The starting design is an 83-residue minibinder that lays its seventh strand along its target, an NlpC/P60 domain-containing protein from Gemmatimonadota. None of the binders here has been made or assayed; all structures and binding effects are predictions.

Target sequence: MWGGTQDNGFDCSGLIQYAYGQHGIRLPRMSRDQAHAGAEVTPVADALRPGDILLFSARPGAGVTHVGLYVGELKFIHSSNRGVKLSRLDPADPEGAYWLDRWVGARRVIP

Starting binder sequence: MLPLDVRVNKTTRTLPVRADGESTFEFVLEGVRVRVRVRDGRATVTAFDEARRDGWISVKARGRTNVGKLFPGKSIVVPLRLN

Co-folded model of the target and the binder:
């Protein structure tokens, strides 16, 4: 979602909703509601599994403002108003450090 | 000996370790007390939240990386043996 909503998660959460909808699973539309879907996963990379939802916050105290879909090997896909990207959760990558700074949790919808 | 990189946020400490031995290192990075235990072909890194509740910690060896939002007594592990 472009256009000034503080929760850009409309685009990002729509991707997650679409992906899970392809598997017959309905998730909430908004990132802030997806933040409570399924079971909590410890935010440690080796606890993650492909399909886990990564939760991000744009700044301290903002709540969940962005979500992505973990695809393994420190990689996740997510959507911005510029399209779908593959990004890394690897501190050796400058983009990875950016997402690690904002990472606040993970959820598992399919056990 | 191989290099083990332990990083808290922007600061990295590199330790020489043996994959086939046991060793323990303790130090402070970015105000976070860190313990590294090497045994059974693995390095276990534990962060203790002495001054900070936010941020992340990573460990890397032989091209493998683990990372997490791990403070108060939580650990991350990286294997030291590769094929």
């Amino acid at each position: 979602m472009w256009g000034g909503t503080q929760d850009n998660g409309f685009d990002c959460s729509g991707l997650i909703q679409y992906a899970y909808g392809q598997h017959g699973i309905r998730l909430p539309r908004m990132s802030r509601d997806q933040a409570h879907a399924g079971a909590e996963v410890t935010p440690v990379a080796d606890a993650l599994r492909p399909g886990d939802i990564l939760l991000f916050s744009a700044r301290p105290g903002a709540g969940v403002t962005h979500v992505g879909l973990y695809v393994g090997e420190l990689k996740f896909i997510h959507s911005s108003n510029r399209g779908v990207k593959l990004s890394r959760l690897d501190p050796a990558d400058p983009e990875g450090a950016y997402w690690l700074d904002r990472w606040v949790g993970a959820r598992r919808v399919i056990p | 000996m191989l290099p083990l990189d332990v990083r808290v946020n922007k600061t990295t400490r590199t330790l020489p370790v043996r994959a086939d031995g046991e060793s323990t290192f303790e130090f402070v990075l970015e105000g976070v007390r860190v313990r590294v235990r090497v045994r059974d072909g693995r390095a276990t890194v534990t962060a203790f939240d002495e001054a900070r509740r936010d941020g992340w910690i990573s460990v890397k060896a032989r091209g493998r990386t683990n990372v997490g939002k791990l403070f108060p007594g939580k650990s991350i592990v990286v294997p030291l043996r590769l094929n």

On strand 7, binder V67 and K69 form main-chain hydrogen bonds with the backbone of target A45 and P43, respectively. V67 also touches target L100, while K69 lies against target P43 and W103 and hydrogen-bonds to the backbone of L100 and W103. Binder N66 hydrogen-bonds to both the backbone and side chain of target D46, and binder T65 meets target L74.

From strand 6, binder W56 covers target P91, A97 and L100 and hydrogen-bonds to D101. Binder R7, on strand 1, reaches the backbone of target P91, and binder I76, on strand 8, rests against target V44.

All mutations are in the binder. Each variant is built from, and compared with, the best design so far, called the incumbent.

## Variant 1: N66H/K69L

N66H/K69L, on strand 7, comes out far behind the starting design in the prediction. Leucine cannot make lysine's side-chain hydrogen bonds to the target backbone, and histidine changes the shape of the group facing target D46. The binder has no reliable placement, so the new contacts are unknown, and neither mutation can be blamed alone. The start remains the incumbent.

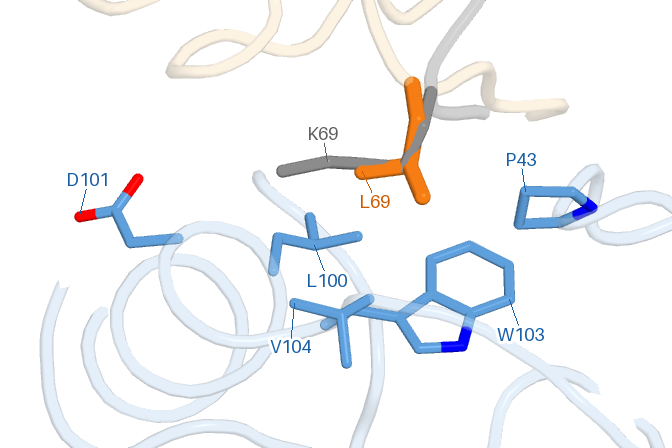
K69L laid onto the earlier pose, with the old side chain gray, the new one orange, and target P43, L100, D101, W103 and V104 blue. Dashes in these pictures mark polar contacts in a single prediction; the description keeps to bonds found in a majority of the models.

## Variant 2: K60A

K60A, on strand 6, falls far behind the incumbent. The lysine has no steady target contact, and the alanine only grazes target P91, yet the pose shifts. Binder R7 trades its bond to target P91 for a salt bridge with D101, and binder W56 loses target A97. Binder K69 gains a bond to the backbone of target D101, and binder F71 meets target V104. The cost may lie in this rearrangement, but the contacts do not show what triggers it.

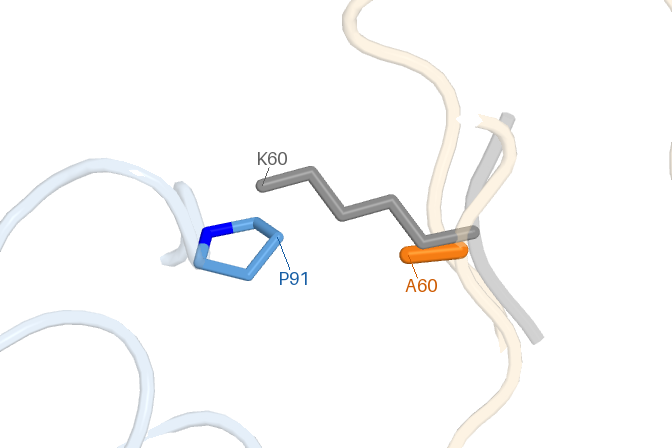
K60A beside target P91, with the old binder laid onto the new pose.

## Variant 3: W56N

The prediction puts W56N far behind. Asparagine keeps the contact with target L100 but loses P91, A97 and the hydrogen bond to D101. A new contact between binder F71 and target P43 does not compensate. A small amide probably cannot replace an indole ring, which spans a nonpolar patch while donating a hydrogen bond at its edge.

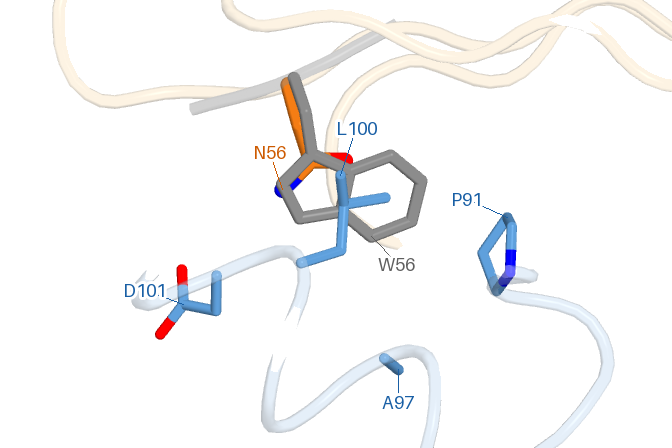
W56N with target P91, A97, L100 and D101.

## Variant 4: K69E

Reversing a charge with K69E leaves the design far behind, and no dependable pose emerges. Lysine's amino group donates hydrogen bonds to the backbone carbonyls of target L100 and W103. Glutamate cannot do this, and it would also bring negative charge near target D101. Both effects plausibly contribute.

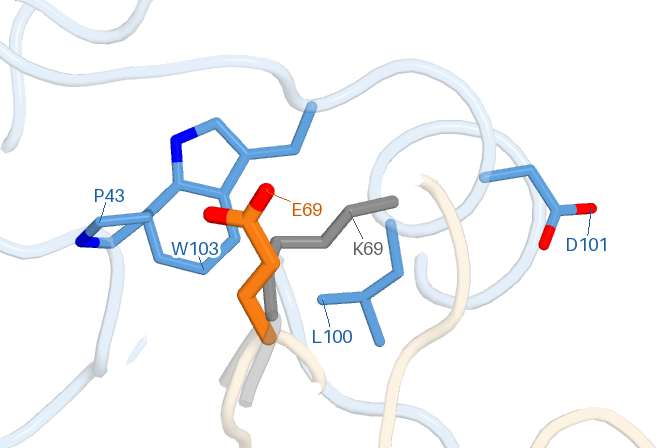
K69E laid onto the earlier pose, with target P43, L100, D101 and W103.

## Variant 5: R7F/K69F

R7F/K69F trails the incumbent by a wide margin. Phenylalanine offers nonpolar surface, but its ring cannot supply the hydrogen bonds that binder R7 makes to target P91, or binder K69 to target L100 and W103. That loss is a likely cause, although the pose is uncertain and the two effects cannot be separated.

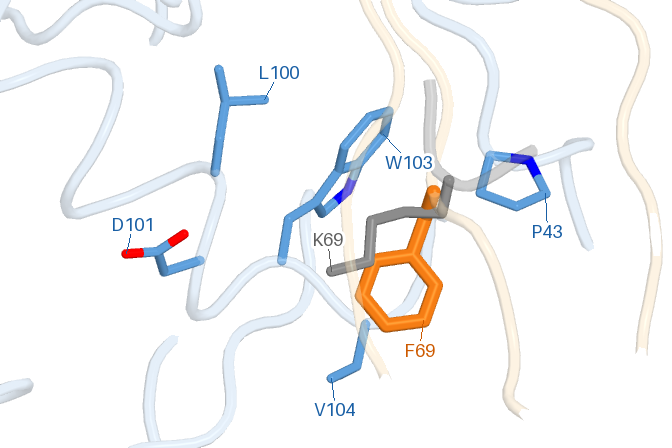
K69F with target P43, L100, D101, W103 and V104.

## Variant 6: N66V

N66V comes out behind in the prediction. Valine still touches target D46, and binder F71 picks up target P43, but the hydrogen bonds to D46 disappear. This suggests that asparagine's polar amide contributes something that simple contact does not.

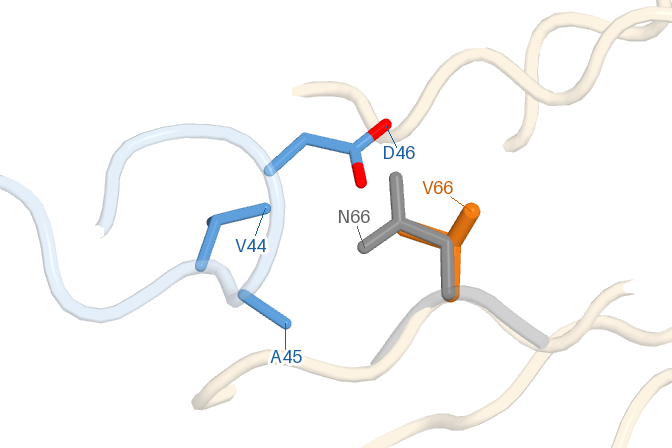
N66V with target V44, A45 and D46.

## Variant 7: L70A

L70A finishes about level with the incumbent and is not carried forward. Neither leucine nor alanine makes steady contact with the target here. Side chains alternate between the faces of a strand, so a residue can sit next to an interface position such as binder K69 and have little part in the interface itself.

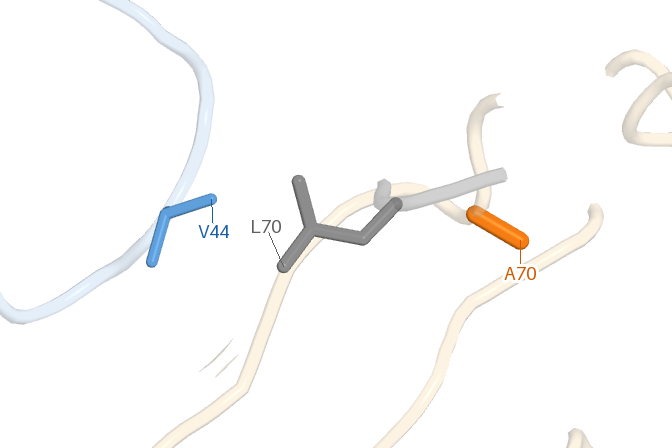
L70A with target V44.

## Variant 8: R7V/V67Y

With R7V/V67Y, the design drops far behind and cannot be placed with confidence. Valine at binder position 7 gives up arginine's hydrogen bond to target P91. Tyrosine at 67 puts a large ring where a compact side chain meets target L100, and may crowd the backbone pairing with A45. Either mutation, or both, could be responsible.

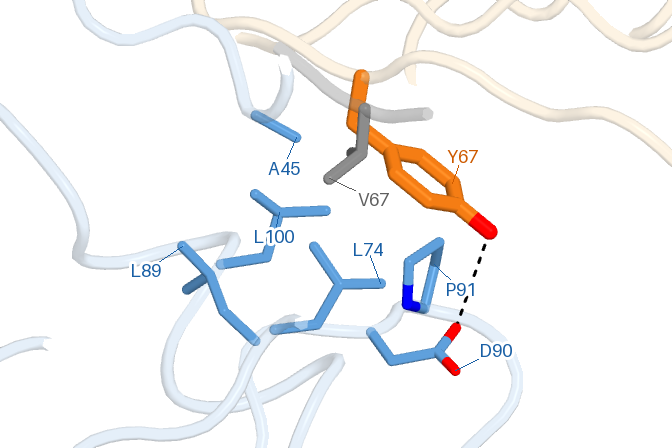
V67Y with target A45, L74, L89, D90, P91 and L100.

## Variant 9: W56A/K69L

W56A/K69L lands far behind in the prediction. It removes the ring that covers target P91, A97 and L100, along with the amino group that bonds to the target backbone. There is no trustworthy pose to inspect, but stripping both groups probably leaves too little to hold the binder at this site.

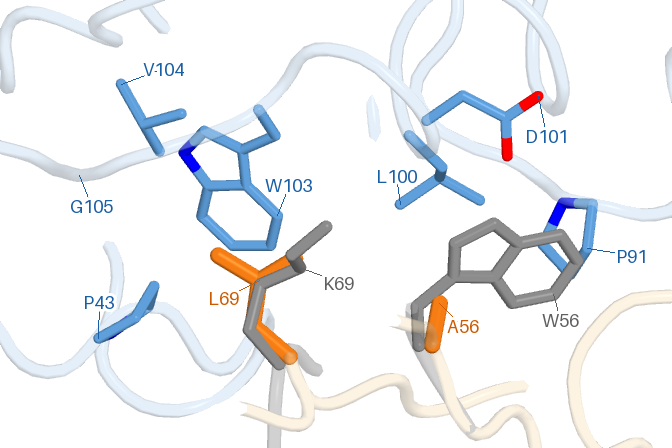
W56A/K69L laid onto the earlier pose, with target residues including P43, P91, L100, D101 and W103.

## Variant 10: W56E

W56E comes out far behind, with no settled pose. Glutamate would place a charge on the nonpolar patch that tryptophan covers, and would face target D101 with an acid in place of a hydrogen-bond donor. Taken with W56N, this points to a need for a broad, largely nonpolar side chain.

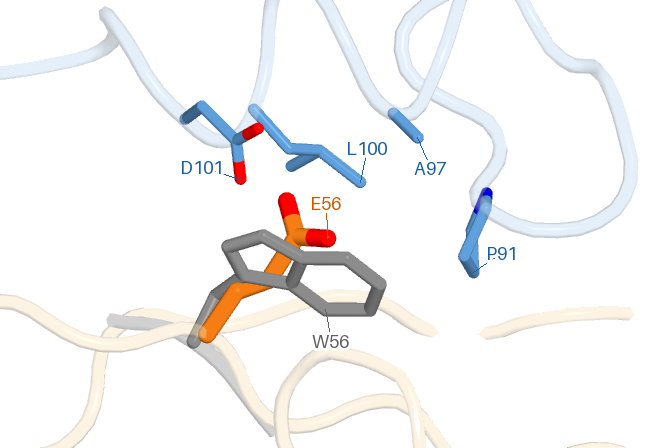
W56E laid onto the earlier pose, with target P91, A97, L100 and D101.

## Variant 11: K69H

The prediction places K69H behind the incumbent. Histidine preserves the main-chain bond to target P43, and it still touches W103 and bonds to its backbone. It loses the packing against target P43 and the bond to L100. A shorter donor seems to do part of lysine's job, which fits a milder setback than that of K69E.

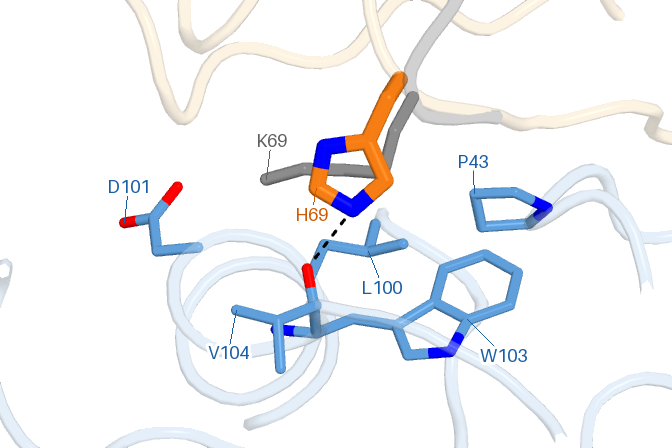
K69H with target P43, L100, D101, W103 and V104.

## Variant 12: V67I/G68L

V67I/G68L, which enlarges neighbouring residues on strand 7, comes out behind. Isoleucine keeps the backbone bond to target A45 and reaches L74 and P91 as well as L100. Where glycine only brushes target P43, V44 and W103, leucine sits against V44. Binder I76 loses its own contact with that valine, while binder F71 gains target P43.

Added contact is therefore no guarantee of stronger predicted binding. Leucine may simply displace binder I76, but neither mutation is tested alone.

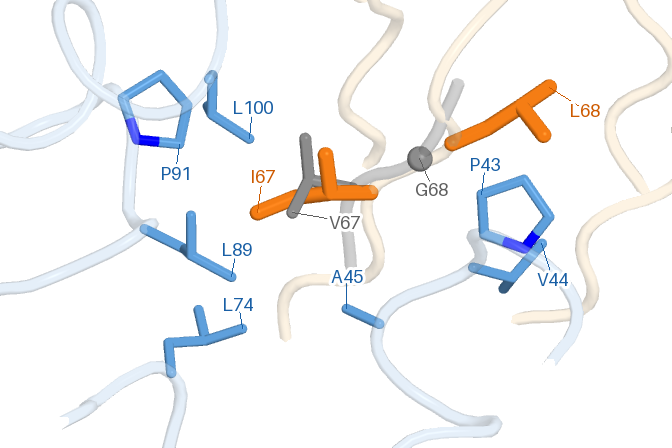
V67I/G68L with target P43, V44, A45, L74, L89, P91 and L100.

## Variant 13: V67A

V67A sends the design far behind, and its placement becomes unreliable. Alanine could in principle keep the main-chain bond to target A45, but it lacks the branches with which valine reaches target L100. That nonpolar contact probably helps hold the paired backbones in position.

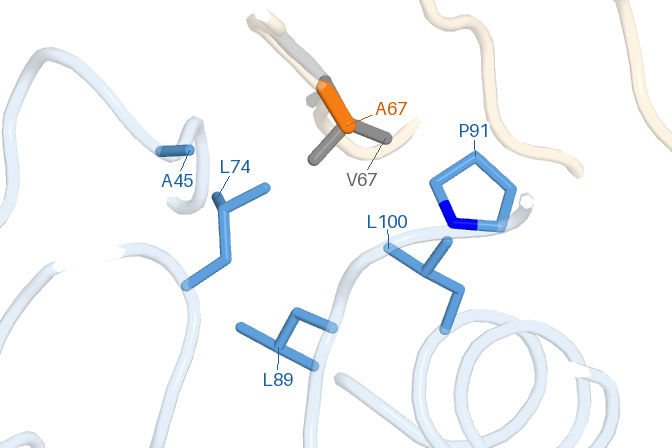
V67A with target A45, L74, L89, P91 and L100.

## Variant 14: T65M/V67Y

T65M/V67Y ends up far behind in the prediction, without a credible pose. Methionine lengthens the side chain facing target L74, and tyrosine adds bulk near target L100. Both variants containing V67Y fare badly, which casts suspicion on the ring's size, though each also carries another mutation.

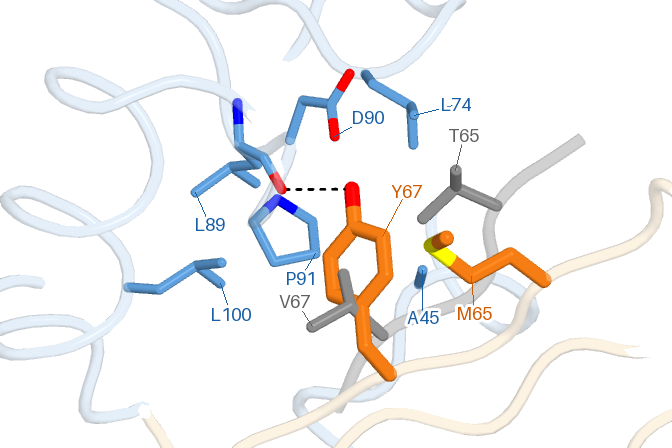
T65M/V67Y with target A45, L74, L89, D90, P91 and L100.

## Variant 15: V67E

V67E lags far behind the incumbent. Valine touches target L100 in a nonpolar neighbourhood that includes L74, L89 and P91. The new pose is too uncertain to read, but a carboxylate would probably pay heavily for shedding water there.

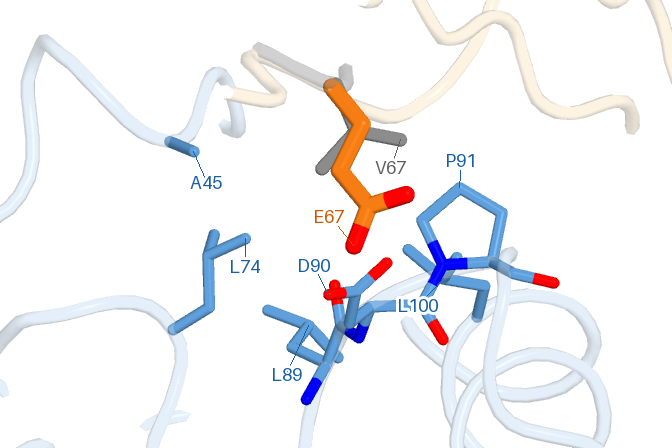
V67E laid onto the earlier pose, with target A45, L74, L89, D90, P91 and L100.

## Variant 16: N66L

N66L comes out behind. Leucine leans against target A45 and gives up asparagine's contact and hydrogen bonds with D46. Elsewhere, binder R7 loses its bond to target P91, binder K69 gains one to the backbone of target D101, and binder F71 meets target P43. As with N66V, the likely cost is the missing amide.

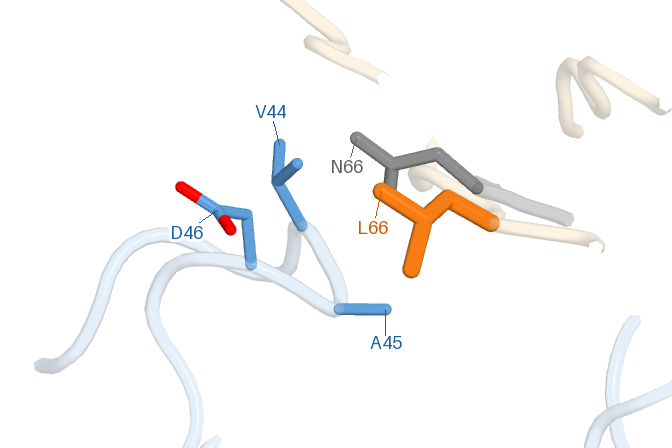
N66L with target V44, A45 and D46.

## Variant 17: W56L/G68V

In the prediction, W56L/G68V falls far behind the starting design, which is still the incumbent. Leucine is smaller than tryptophan and cannot hydrogen-bond to target D101, while valine adds bulk where glycine lies close to target P43, V44 and W103. With no well-defined pose, either explanation remains open.

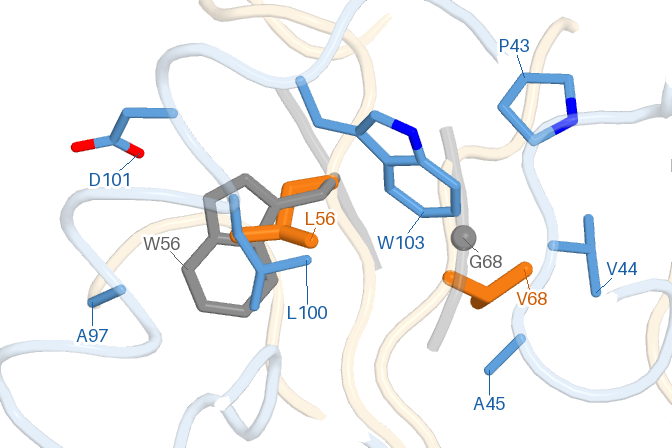
W56L/G68V laid onto the earlier pose, with target P43, V44, A45, A97, L100, D101 and W103.

## Variant 18: V8I/R62A

V8I/R62A comes out ahead in the prediction and becomes the incumbent. Neither binder position 8, on strand 1, nor 62, in a loop, has steady target contact before or after. The new contact appears elsewhere, between binder S58 and target P91. A slightly larger nonpolar residue or the loss of a loop charge may adjust how the binder sits, but the contacts establish no mechanism, and neither mutation can take the credit alone.

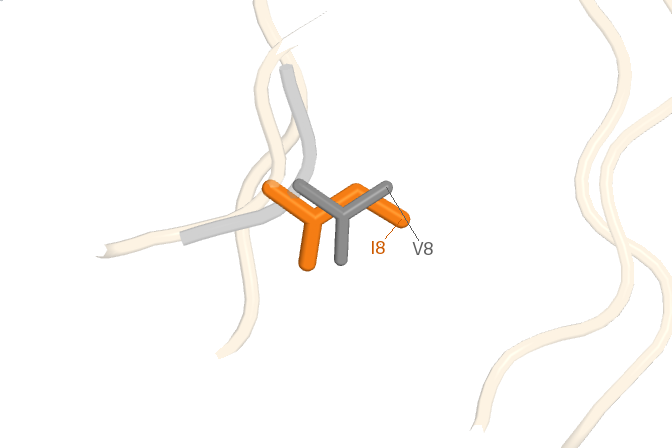
V8I, with no target residue near enough to be drawn.

## Variant 19: E50L

Added to V8I/R62A, E50L moves the design ahead of the incumbent and is kept. This loop position has no steady target contact as either glutamate or leucine. However, binder D54 no longer sits against target D101, which separates a pair of negative charges. Binder K69 gains a hydrogen bond to the backbone of target D101, and binder N66 gains one to that of target A45. Reduced repulsion and better hydrogen bonding are plausible, indirect reasons for the gain.

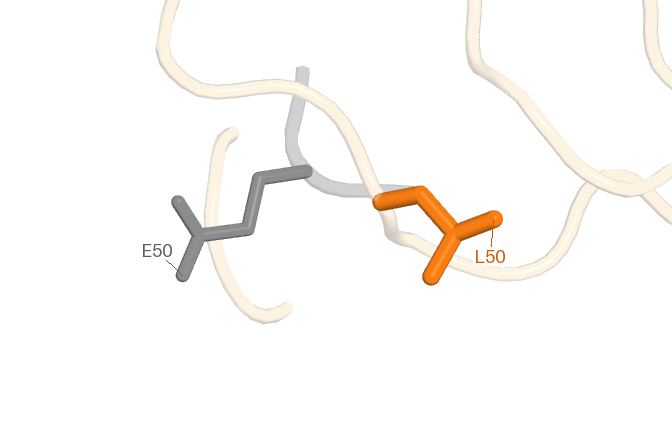
E50L, with no target residue close enough to appear.

## The resulting design

The best design overall is V8I/E50L/R62A, which comes out far ahead of the start and has a confidently predicted interface.

Its sequence is: MLPLDVRINKTTRTLPVRADGESTFEFVLEGVRVRVRVRDGRATVTAFDLARRDGWISVKAAGRTNVGKLFPGKSIVVPLRLN

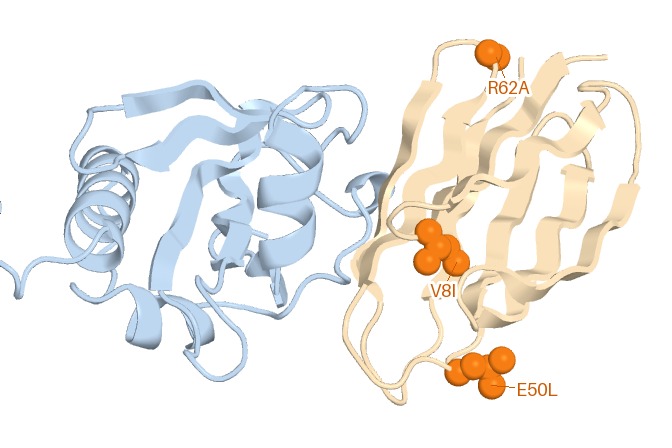
The whole complex, with the target pale blue, the binder pale orange, and the side chains changed by V8I/E50L/R62A as orange spheres.

## What this target wants from a binder

The predictions favor a strand that pairs with the backbone of target P43 and A45 through binder positions 69 and 67. Position 67 suits a compact, branched nonpolar residue such as valine, set against target L100. Position 69 suits lysine, long enough to lie along target P43 and W103 and donate hydrogen bonds to the backbone of L100, D101 and W103. At binder position 66, asparagine provides an amide for target A45 and D46. At 56, tryptophan provides a broad ring for target P91, A97 and L100 and a donor for D101.

Around this core, binder S58, T65, F71 and V78 touch target P91, L74, P43 and V44, respectively. The starting contacts of binder R7 and I76 are absent from the final interface.

The predictions disfavor acids at binder positions 56, 67 and 69, smaller side chains at 56 or 67, histidine at 69, nonpolar replacements at 66, and alanine at 60. Extra bulk at 67 or 68 also looks risky, though that evidence comes only from paired mutations. They favor keeping the core side chains intact and making changes outside the contact surface, including those that leave binder acids clear of target D101.